Client: How does a binder grip a surface that mixes greasy patches, exposed backbone and charged groups that are costly to take out of water? My target is an ATP synthase epsilon chain from unclassified Actinomycetales, and my binder is a nanobody, each numbered sequentially.

Target: MAGKTLRVDVVSPTGVVWSGEASQVTVPSEAGSLGVLPGREPVLAVLKEGDVRVFAGGGSQDLPISGGFVSVDDDVVTVVTSDPTTLAEFAADQAAATEEA

Starting binder: QVQLQESGGGLVQSGGSLRLSCAASRNLSIFKRMGWYRQAPGNQRELVASISSGGVINYVDSVKGRFTISRDIAENTVYLQMNSLNPEDTAVYYCKGQEAVLGFRISYWGKGTQVTVSS

Backbone model:
């Protein structure tokens, strides 16, 4: 009935981090991983550190966040987050790659 | 939105070669790191090879000397040349690109391409 897509915005105080359409979004809610499909009843949930996962176009996107909240209504998913996830994870990946060389 | 599209998978005999391509819908310069991952049935997705924006390359030990990652910035494409293939290389191969936006690291994944190595 509703379209087979969600409208997704991931925002921070400094701007829009990601925006687009998705067939499914998974968010790291404090109560456990929360999956959102088109047609879902309205929900507002608090998010913990983890990945926002967006599935679209046969592919997917992973967006690590430190926390925030998600609002779902009328197939519009808005994730509000304040801080990027740890830069230490990114630096560790780079350091490990360098040491292997 | 960024889209990654893998191609070049297929069936090949042991000892054979394949070249995978990953076409990006955006300029490759937006990615801090791109790479290839693979997932065999029942296993976790594992890193195979990656290349940073500065050209730093990393390979998992099991493919060193057999696989070569490269890129063509003008064509927005990353390649994985796979030589001396063996049945243990059978998996779905995924292209990954990692972008930084406002300090957030966003990982983009393609849909994958199947590689099957027969004995």
């Amino acid at each position: 009935m509703a379209g087979k897509t969600l409208r997704v915005d991931v925002v921070s105080p400094t701007g829009v981090v990601w925006s687009g359409e998705a067939s499914q979004v998974t968010v790291p809610s404090e109560a456990g991983s929360l999956g959102v499909l088109p047609g879902r009843e309205p929900v507002l949930a608090v998010l913990k550190e983890g990945d926002v996962r967006v599935f679209a176009g046969g592919g997917s996107q992973d967006l690590p966040i430190s926390g925030g909240f998600v609002s779902v209504d009328d197939d519009v998913v808005t994730v509000v987050t304040s801080d990027p996830t740890t830069l230490a994870e990114f630096a560790a990946d780079q350091a490990a790659a360098t040491e292997e060389a | 939105q960024v889209q990654l599209q893998e191609s070049g998978g297929g069936l090949v005999q042991s000892g054979g070669s394949l070249r995978l391509s990953c076409a990006a819908s955006r300029n490759l310069s937006i990615f801090k790191r791109m790479g290839w991952y693979r997932q065999a049935p029942g296993n976790q997705r594992e890193l195979v090879a990656s290349i940073s924006s500065g050209g730093v390359i990393n390979y998992v030990d099991s493919v060193k000397g057999r696989f070569t990652i490269s890129r063509d910035i003008a064509e927005n494409t990353v390649y994985l040349q796979m030589n001396s293939l063996n049945p243990e290389d059978t998996a779905v191969y995924y292209c990954k690109g990692q972008e930084a936006v406002l300090g957030f690291r966003i990982s983009y994944w393609g849909k994958g391409t199947q590689v099957t190595v027969s004995s």

Consultant: Here it relies mostly on its CDR3 loop, which lies against the target's strands and reaches a helix. All structures and binding effects are computed estimates that only experiments could confirm. We compare each design with the baseline, the best one so far.

Client: Help me understand how Q98→R, V101→I and R105→W in CDR3 affect recognition. Q98 grazes the target's F90, V101 rests on its V17, and R105 forms a salt bridge with its E89.

Consultant: Predicted recognition suffers badly. No reliable binding pose emerges, and three simultaneous changes obscure the cause.

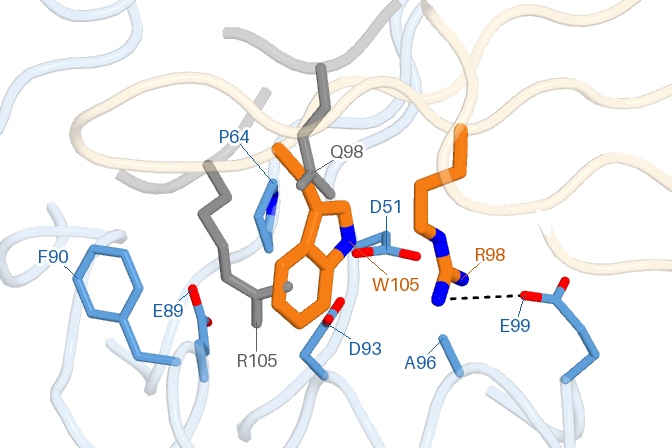
R105→W and Q98→R near target E89, F90 and D93, with old side chains gray, new ones orange and target residues blue. These views use one predicted model apiece and draw its polar contacts as dashes; some don't hold up in repeat predictions, and the text doesn't count them.

Client: If you tried V101→I alone, against target V17, what would you anticipate?

Consultant: A steep predicted decline, with no dependable pose. Isoleucine adds just one carbon, so the fit may be tight.

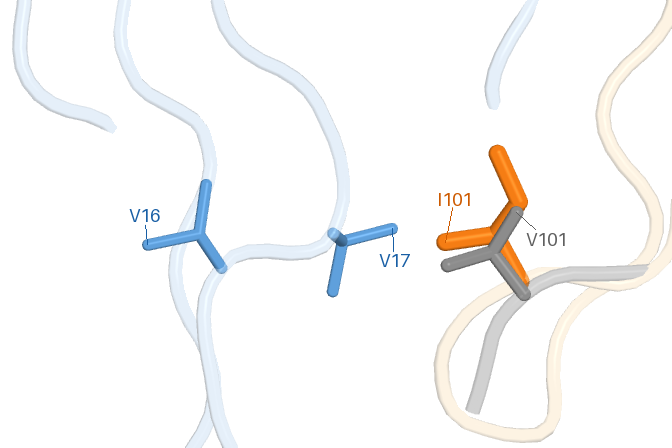
V101→I beside target V16 and V17, overlaid on the baseline pose.

Client: Sort R105→H, at the salt bridge to target E89: stronger binder, weaker binder or no change?

Consultant: Much weaker in the prediction, and its placement is uncertain. Histidine is shorter and mostly neutral, so it probably cannot maintain that charge pair.

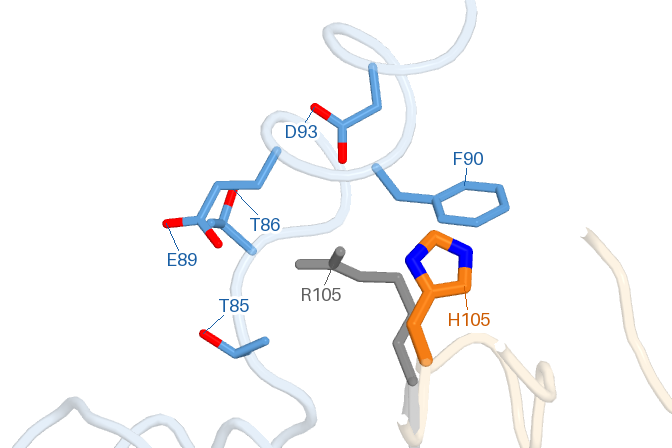
R105→H near target E89 and D93, overlaid on the baseline pose.

Client: How does recognition respond to V101→I, L102→R and S107→P? The old residues touch target V17, G15 and D62 respectively, the last through a backbone hydrogen bond.

Consultant: It is predicted to suffer greatly, leaving no clear pose. Proline lacks a backbone NH and could disturb the pairing, but V101→I is already damaging alone.

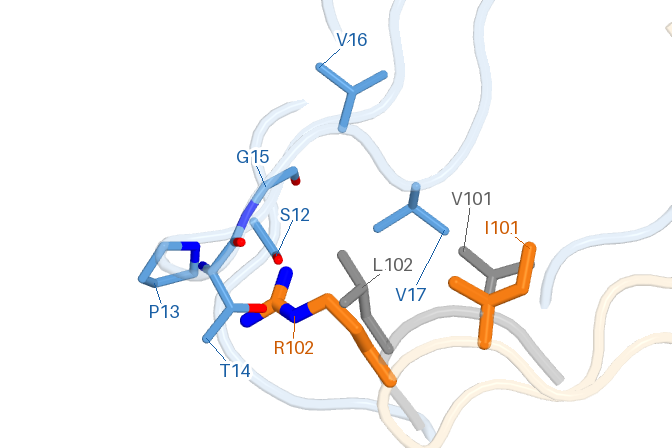
L102→R and V101→I near target G15 and V17, overlaid on the baseline pose.

Client: What would you expect from R105→W alone, replacing the partner of target E89?

Consultant: A large computed decline, without a settled pose. As with histidine, losing positive charge beside an acidic helix is a plausible cause.

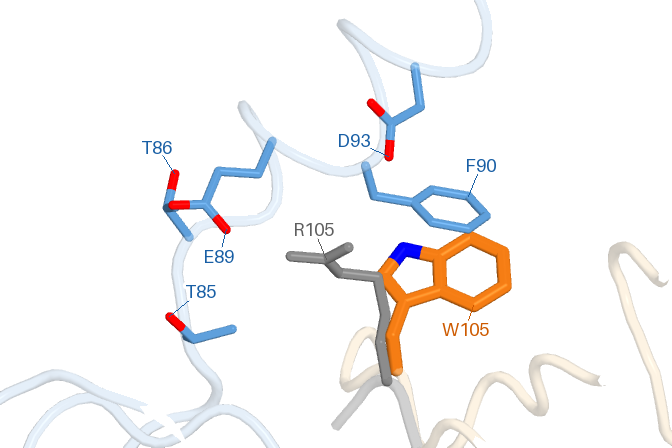
R105→W near target E89 and F90, overlaid on the baseline pose.

Client: Which bin takes F104→L with R105→I? F104 nestles among target S12, V17, T81, D83 and P84, while R105 pairs with E89.

Consultant: Much weaker, by prediction, with no trustworthy pose. The pair removes both a broad aromatic contact and a charge, and either could matter.

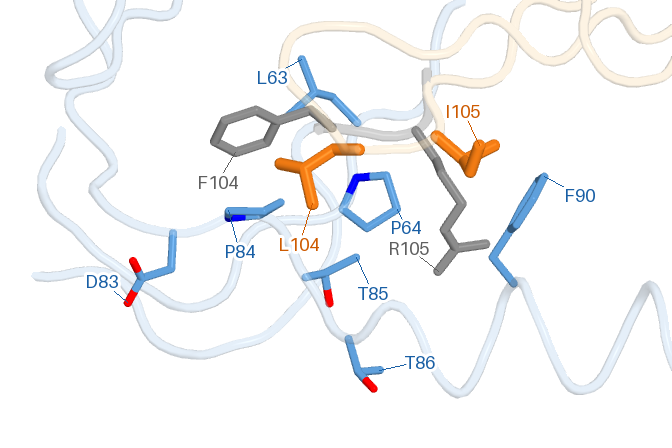
F104→L and R105→I near target D83, P84 and F90, overlaid on the baseline pose.

Client: What happens to recognition with V101→I and R105→W, at the contacts with target V17 and E89?

Consultant: Modelled recognition falls sharply and the pose is unresolved. Each change is harmful separately, and neither compensates for the other.

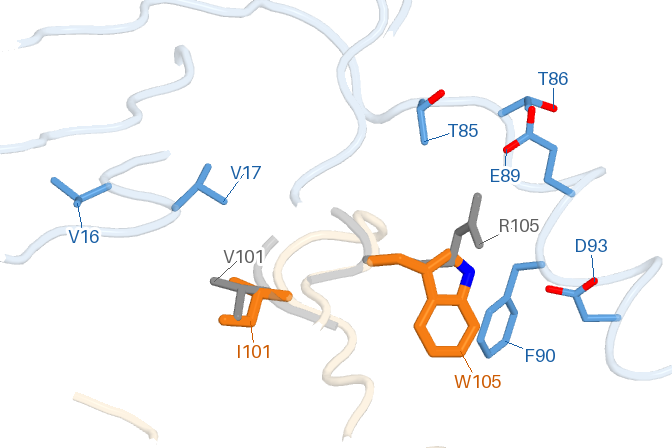
R105→W and V101→I near target E89 and V17, overlaid on the baseline pose.

Client: What do you anticipate from A100→R with R105→W? A100, in CDR3, has no lasting target contact, and R105 pairs with target E89.

Consultant: A predicted improvement, so both enter the baseline. W105 lies against target F90 and A97 on the helix. Since tryptophan alone does poorly, R100 makes the difference here, although it has no consistent contact to explain why. Perhaps it restores the loop's positive charge or alters its shape.

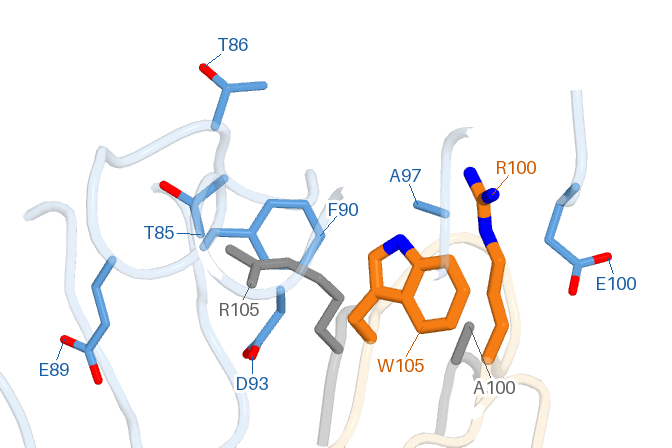
R105→W and A100→R near target E89, F90, D93 and A97.

Client: Stronger, weaker or unchanged for S107→G? The serine's backbone hydrogen-bonds to that of target D62.

Consultant: Far weaker is the prediction, with no convincing pose. Glycine can make the same bond, but its flexibility may make the strand pairing harder to hold.

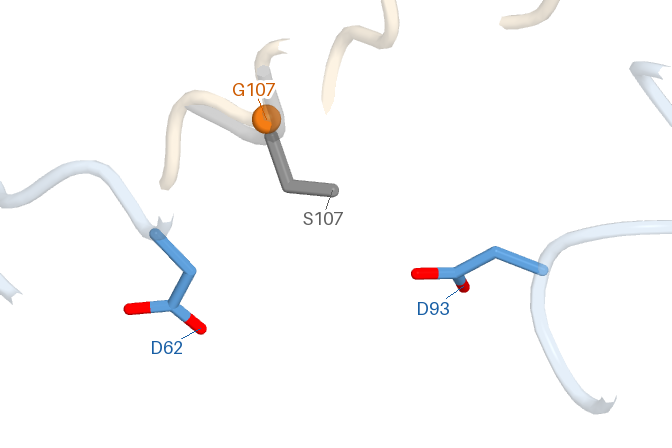
S107→G near target D62, overlaid on the baseline pose.

Client: How about recognition with Q98→R, V101→Y and Y108→H? Q98 now hydrogen-bonds to target D93, V101 meets V17, and Y108 leans on Q61.

Consultant: It suffers heavily in the model, which finds no firm pose. Tyrosine may crowd V17, as isoleucine seems to, though the other changes could contribute.

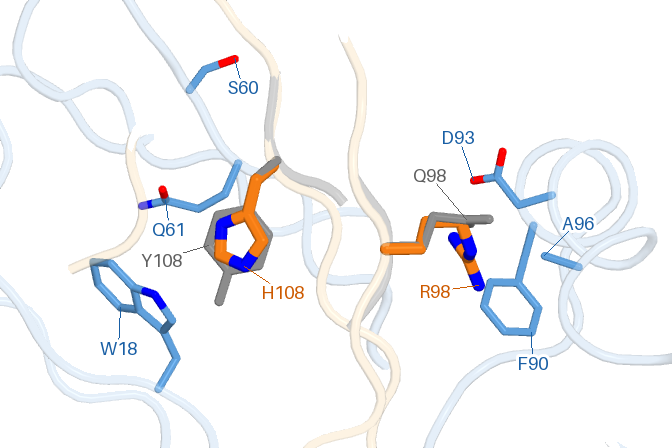
Q98→R and Y108→H near target D93 and Q61, overlaid on the baseline pose.

Client: And if you tried V101→L with Y108→R, where the binder touches target V17 and Q61?

Consultant: I would expect a major decline, as no reliable pose is predicted. That again fits limited room at 101, but R108 may share the blame.

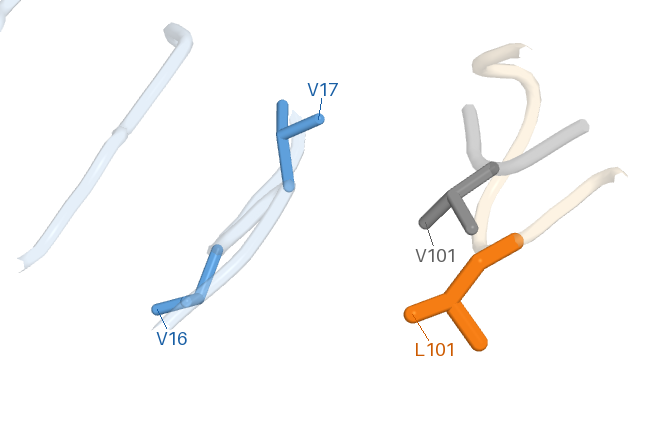
V101→L beside target V16 and V17, overlaid on the baseline pose.

Client: Where would you sort G103→R? This CDR3 glycine only brushes target P84.

Consultant: A much stronger predicted binder, and the new baseline. R103 lies along target D83 and P84, hydrogen-bonds to the P84 backbone and forms a salt bridge with E89. Its long chain and charged tip appear well suited to this acidic junction of loop and helix. The binder's W105 also gains a hydrogen bond to D93 and its R33 reaches E99, while its I106 loses contact with L63.

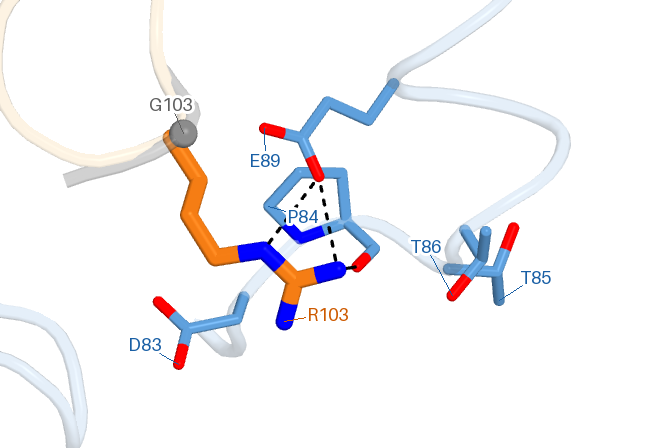
G103→R beside target D83, P84 and E89.

Client: What do V56→T, Q98→L and Y108→N do to recognition? V56, in CDR2, has no persistent contact, Q98 now skims target A96, and Y108 rests on Q61.

Consultant: Predicted recognition improves, and all three carry forward. L98 sits against A96, plausibly a good nonpolar match. N108 only grazes target S60 and Q61, while the binder's I106 picks up Q61 and its Q1 shifts a hydrogen bond from the E21 backbone to that of S19. T56 still makes no regular contact. No single change can take the credit.

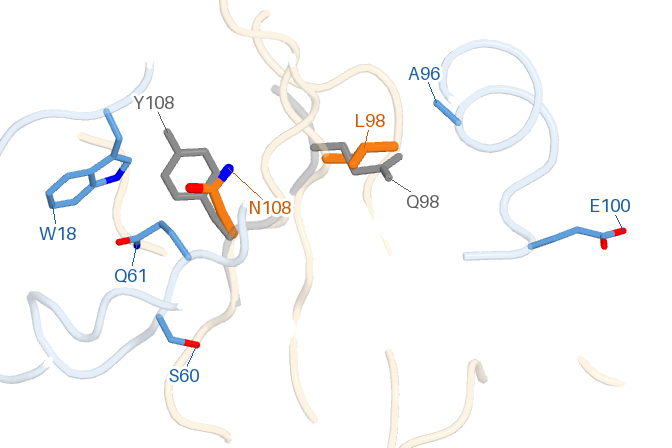
Y108→N and Q98→L near target S60, Q61 and A96.

Client: What would you anticipate for L98→D with V101→N, replacing the contacts with target A96 and V17?

Consultant: A severe predicted decline, with no definite pose. Both put polar groups against nonpolar partners, and aspartate may also be repelled by the acidic helix.

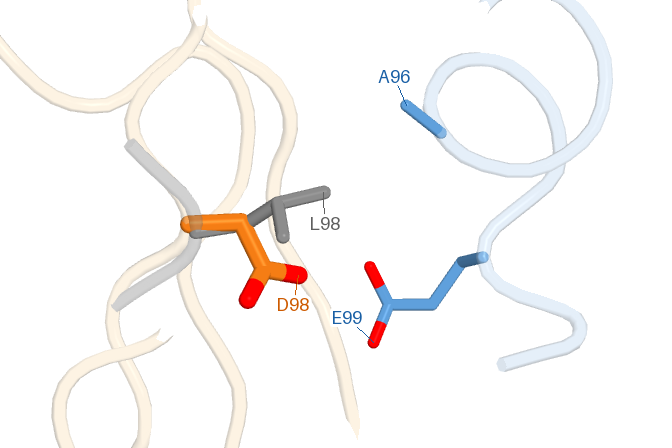
L98→D near target A96 and E99, overlaid on the baseline pose.

Client: Which bin for F104→P with W105→I? F104's pocket now includes target L63, and W105 covers A92, D93 and A96, hydrogen-bonding to D93.

Consultant: Far weaker as computed, and no pose is credible. Two large rings disappear along with tryptophan's hydrogen bond donor, and proline may distort the loop.

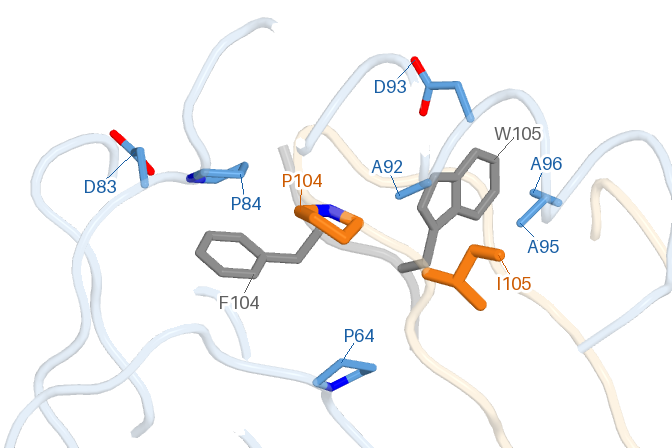
F104→P and W105→I near target P84, D93 and A96, overlaid on the baseline pose.

Client: Help me with recognition after R33→F, L102→G and R103→L. R33, in CDR1, pairs with target E99 and hydrogen-bonds to the A96 and A97 backbone. L102 covers T14, G15 and V17, and R103 engages D83, P84 and E89.

Consultant: It is predicted to suffer greatly, with the placement left uncertain. Two salt bridges and a nonpolar side chain go at once, so their costs cannot be separated.

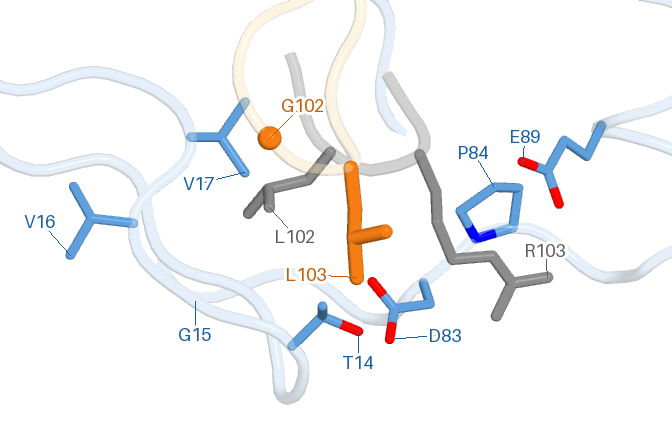
R103→L and L102→G near target P84, E89 and G15, overlaid on the baseline pose.

Client: What would you expect from R103→M alone, at that contact with target D83, P84 and E89?

Consultant: A large predicted decline. M103 keeps only the P84 contact. The binder's R100 also loses a salt bridge it has acquired with E89, and its L102 leaves T14 and V17. Length alone seems insufficient, and arginine's charged, hydrogen-bonding tip probably anchors the surrounding loop.

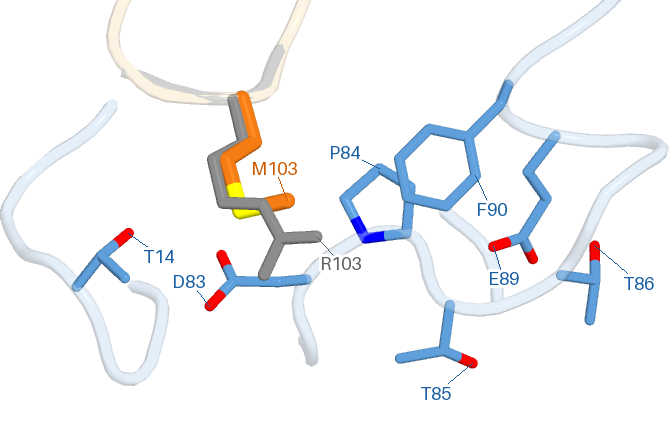
R103→M near target D83, P84 and E89.

Client: How would you sort R33→F with W105→K? R33 holds target A96, A97 and E99, and W105 lies over A92, D93 and A96.

Consultant: A weaker binder, by prediction. F33 still touches E99 but makes none of arginine's polar bonds. K105 merely skirts target D62, L63, P64 and A92, and a new backbone hydrogen bond from the binder's V2 to Q61 does not compensate. Added positive charge apparently needs to meet a partner, though either change could explain the drop.

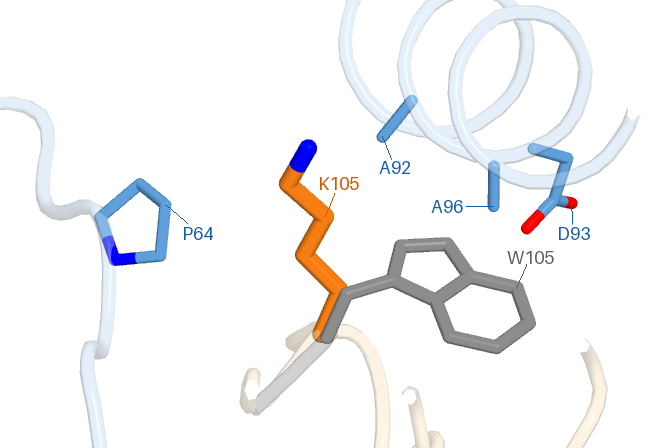
W105→K near target P64, A92, D93 and A96.

Client: How does recognition fare with R33→E and S107→E? R33 pairs with target E99, and S107 shares a backbone hydrogen bond with D62.

Consultant: Predicted recognition suffers badly, with no secure pose. Both changes put an acid near a target acid, so repulsion is a likely reason.

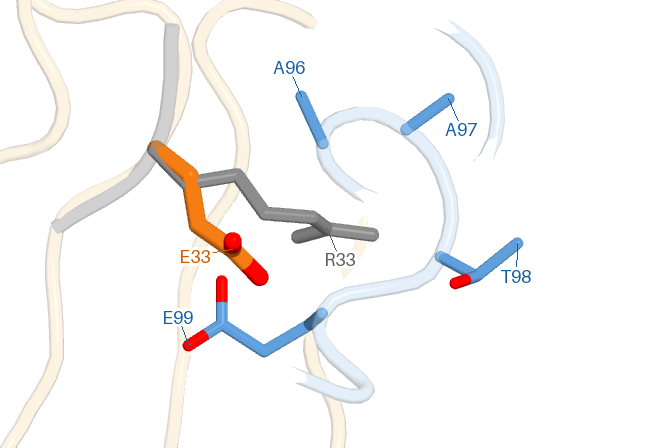
R33→E near target A96, A97 and E99, overlaid on the baseline pose.

Client: Which design is best overall?

Consultant: The one carrying V56→T, Q98→L, A100→R, G103→R, R105→W and Y108→N. It is predicted to bind far better than the start, with a confidently modelled interface.

Final binder: QVQLQESGGGLVQSGGSLRLSCAASRNLSIFKRMGWYRQAPGNQRELVASISSGGTINYVDSVKGRFTISRDIAENTVYLQMNSLNPEDTAVYYCKGLERVLRFWISNWGKGTQVTVSS

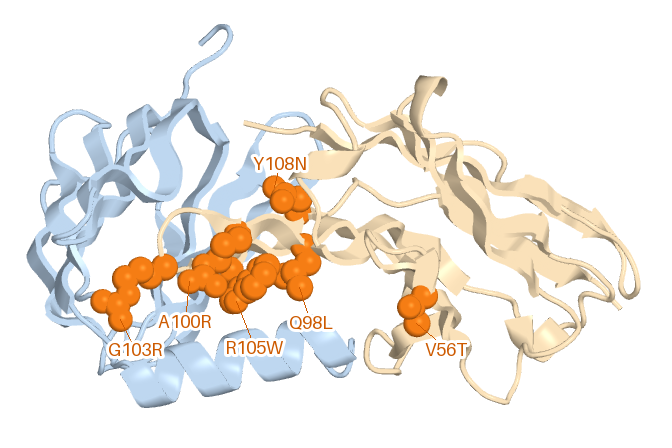
The final complex, with the target pale blue, the binder pale orange and side chains that differ from the start as orange spheres.

Client: So what does this target want from a binder?

Consultant: The predictions favor arginines placed against its acidic helix, most clearly the binder's R103 at target E89, along with R100 at E89 and D93 and R33 at E99. They favor tryptophan at 105 over the helix, provided R100 accompanies it, and accommodate leucine at 98 against target A96.

On the strands, they favor keeping the binder's compact V101 against target V17, and its S107 and W109 paired with the backbone of D62 and S60. Nonpolar L102 and aromatic F104 also look worth keeping, though neither is changed alone. They argue against extra bulk at 101, glycine at 107, an uncharged residue at 103, and acids facing the target's acids.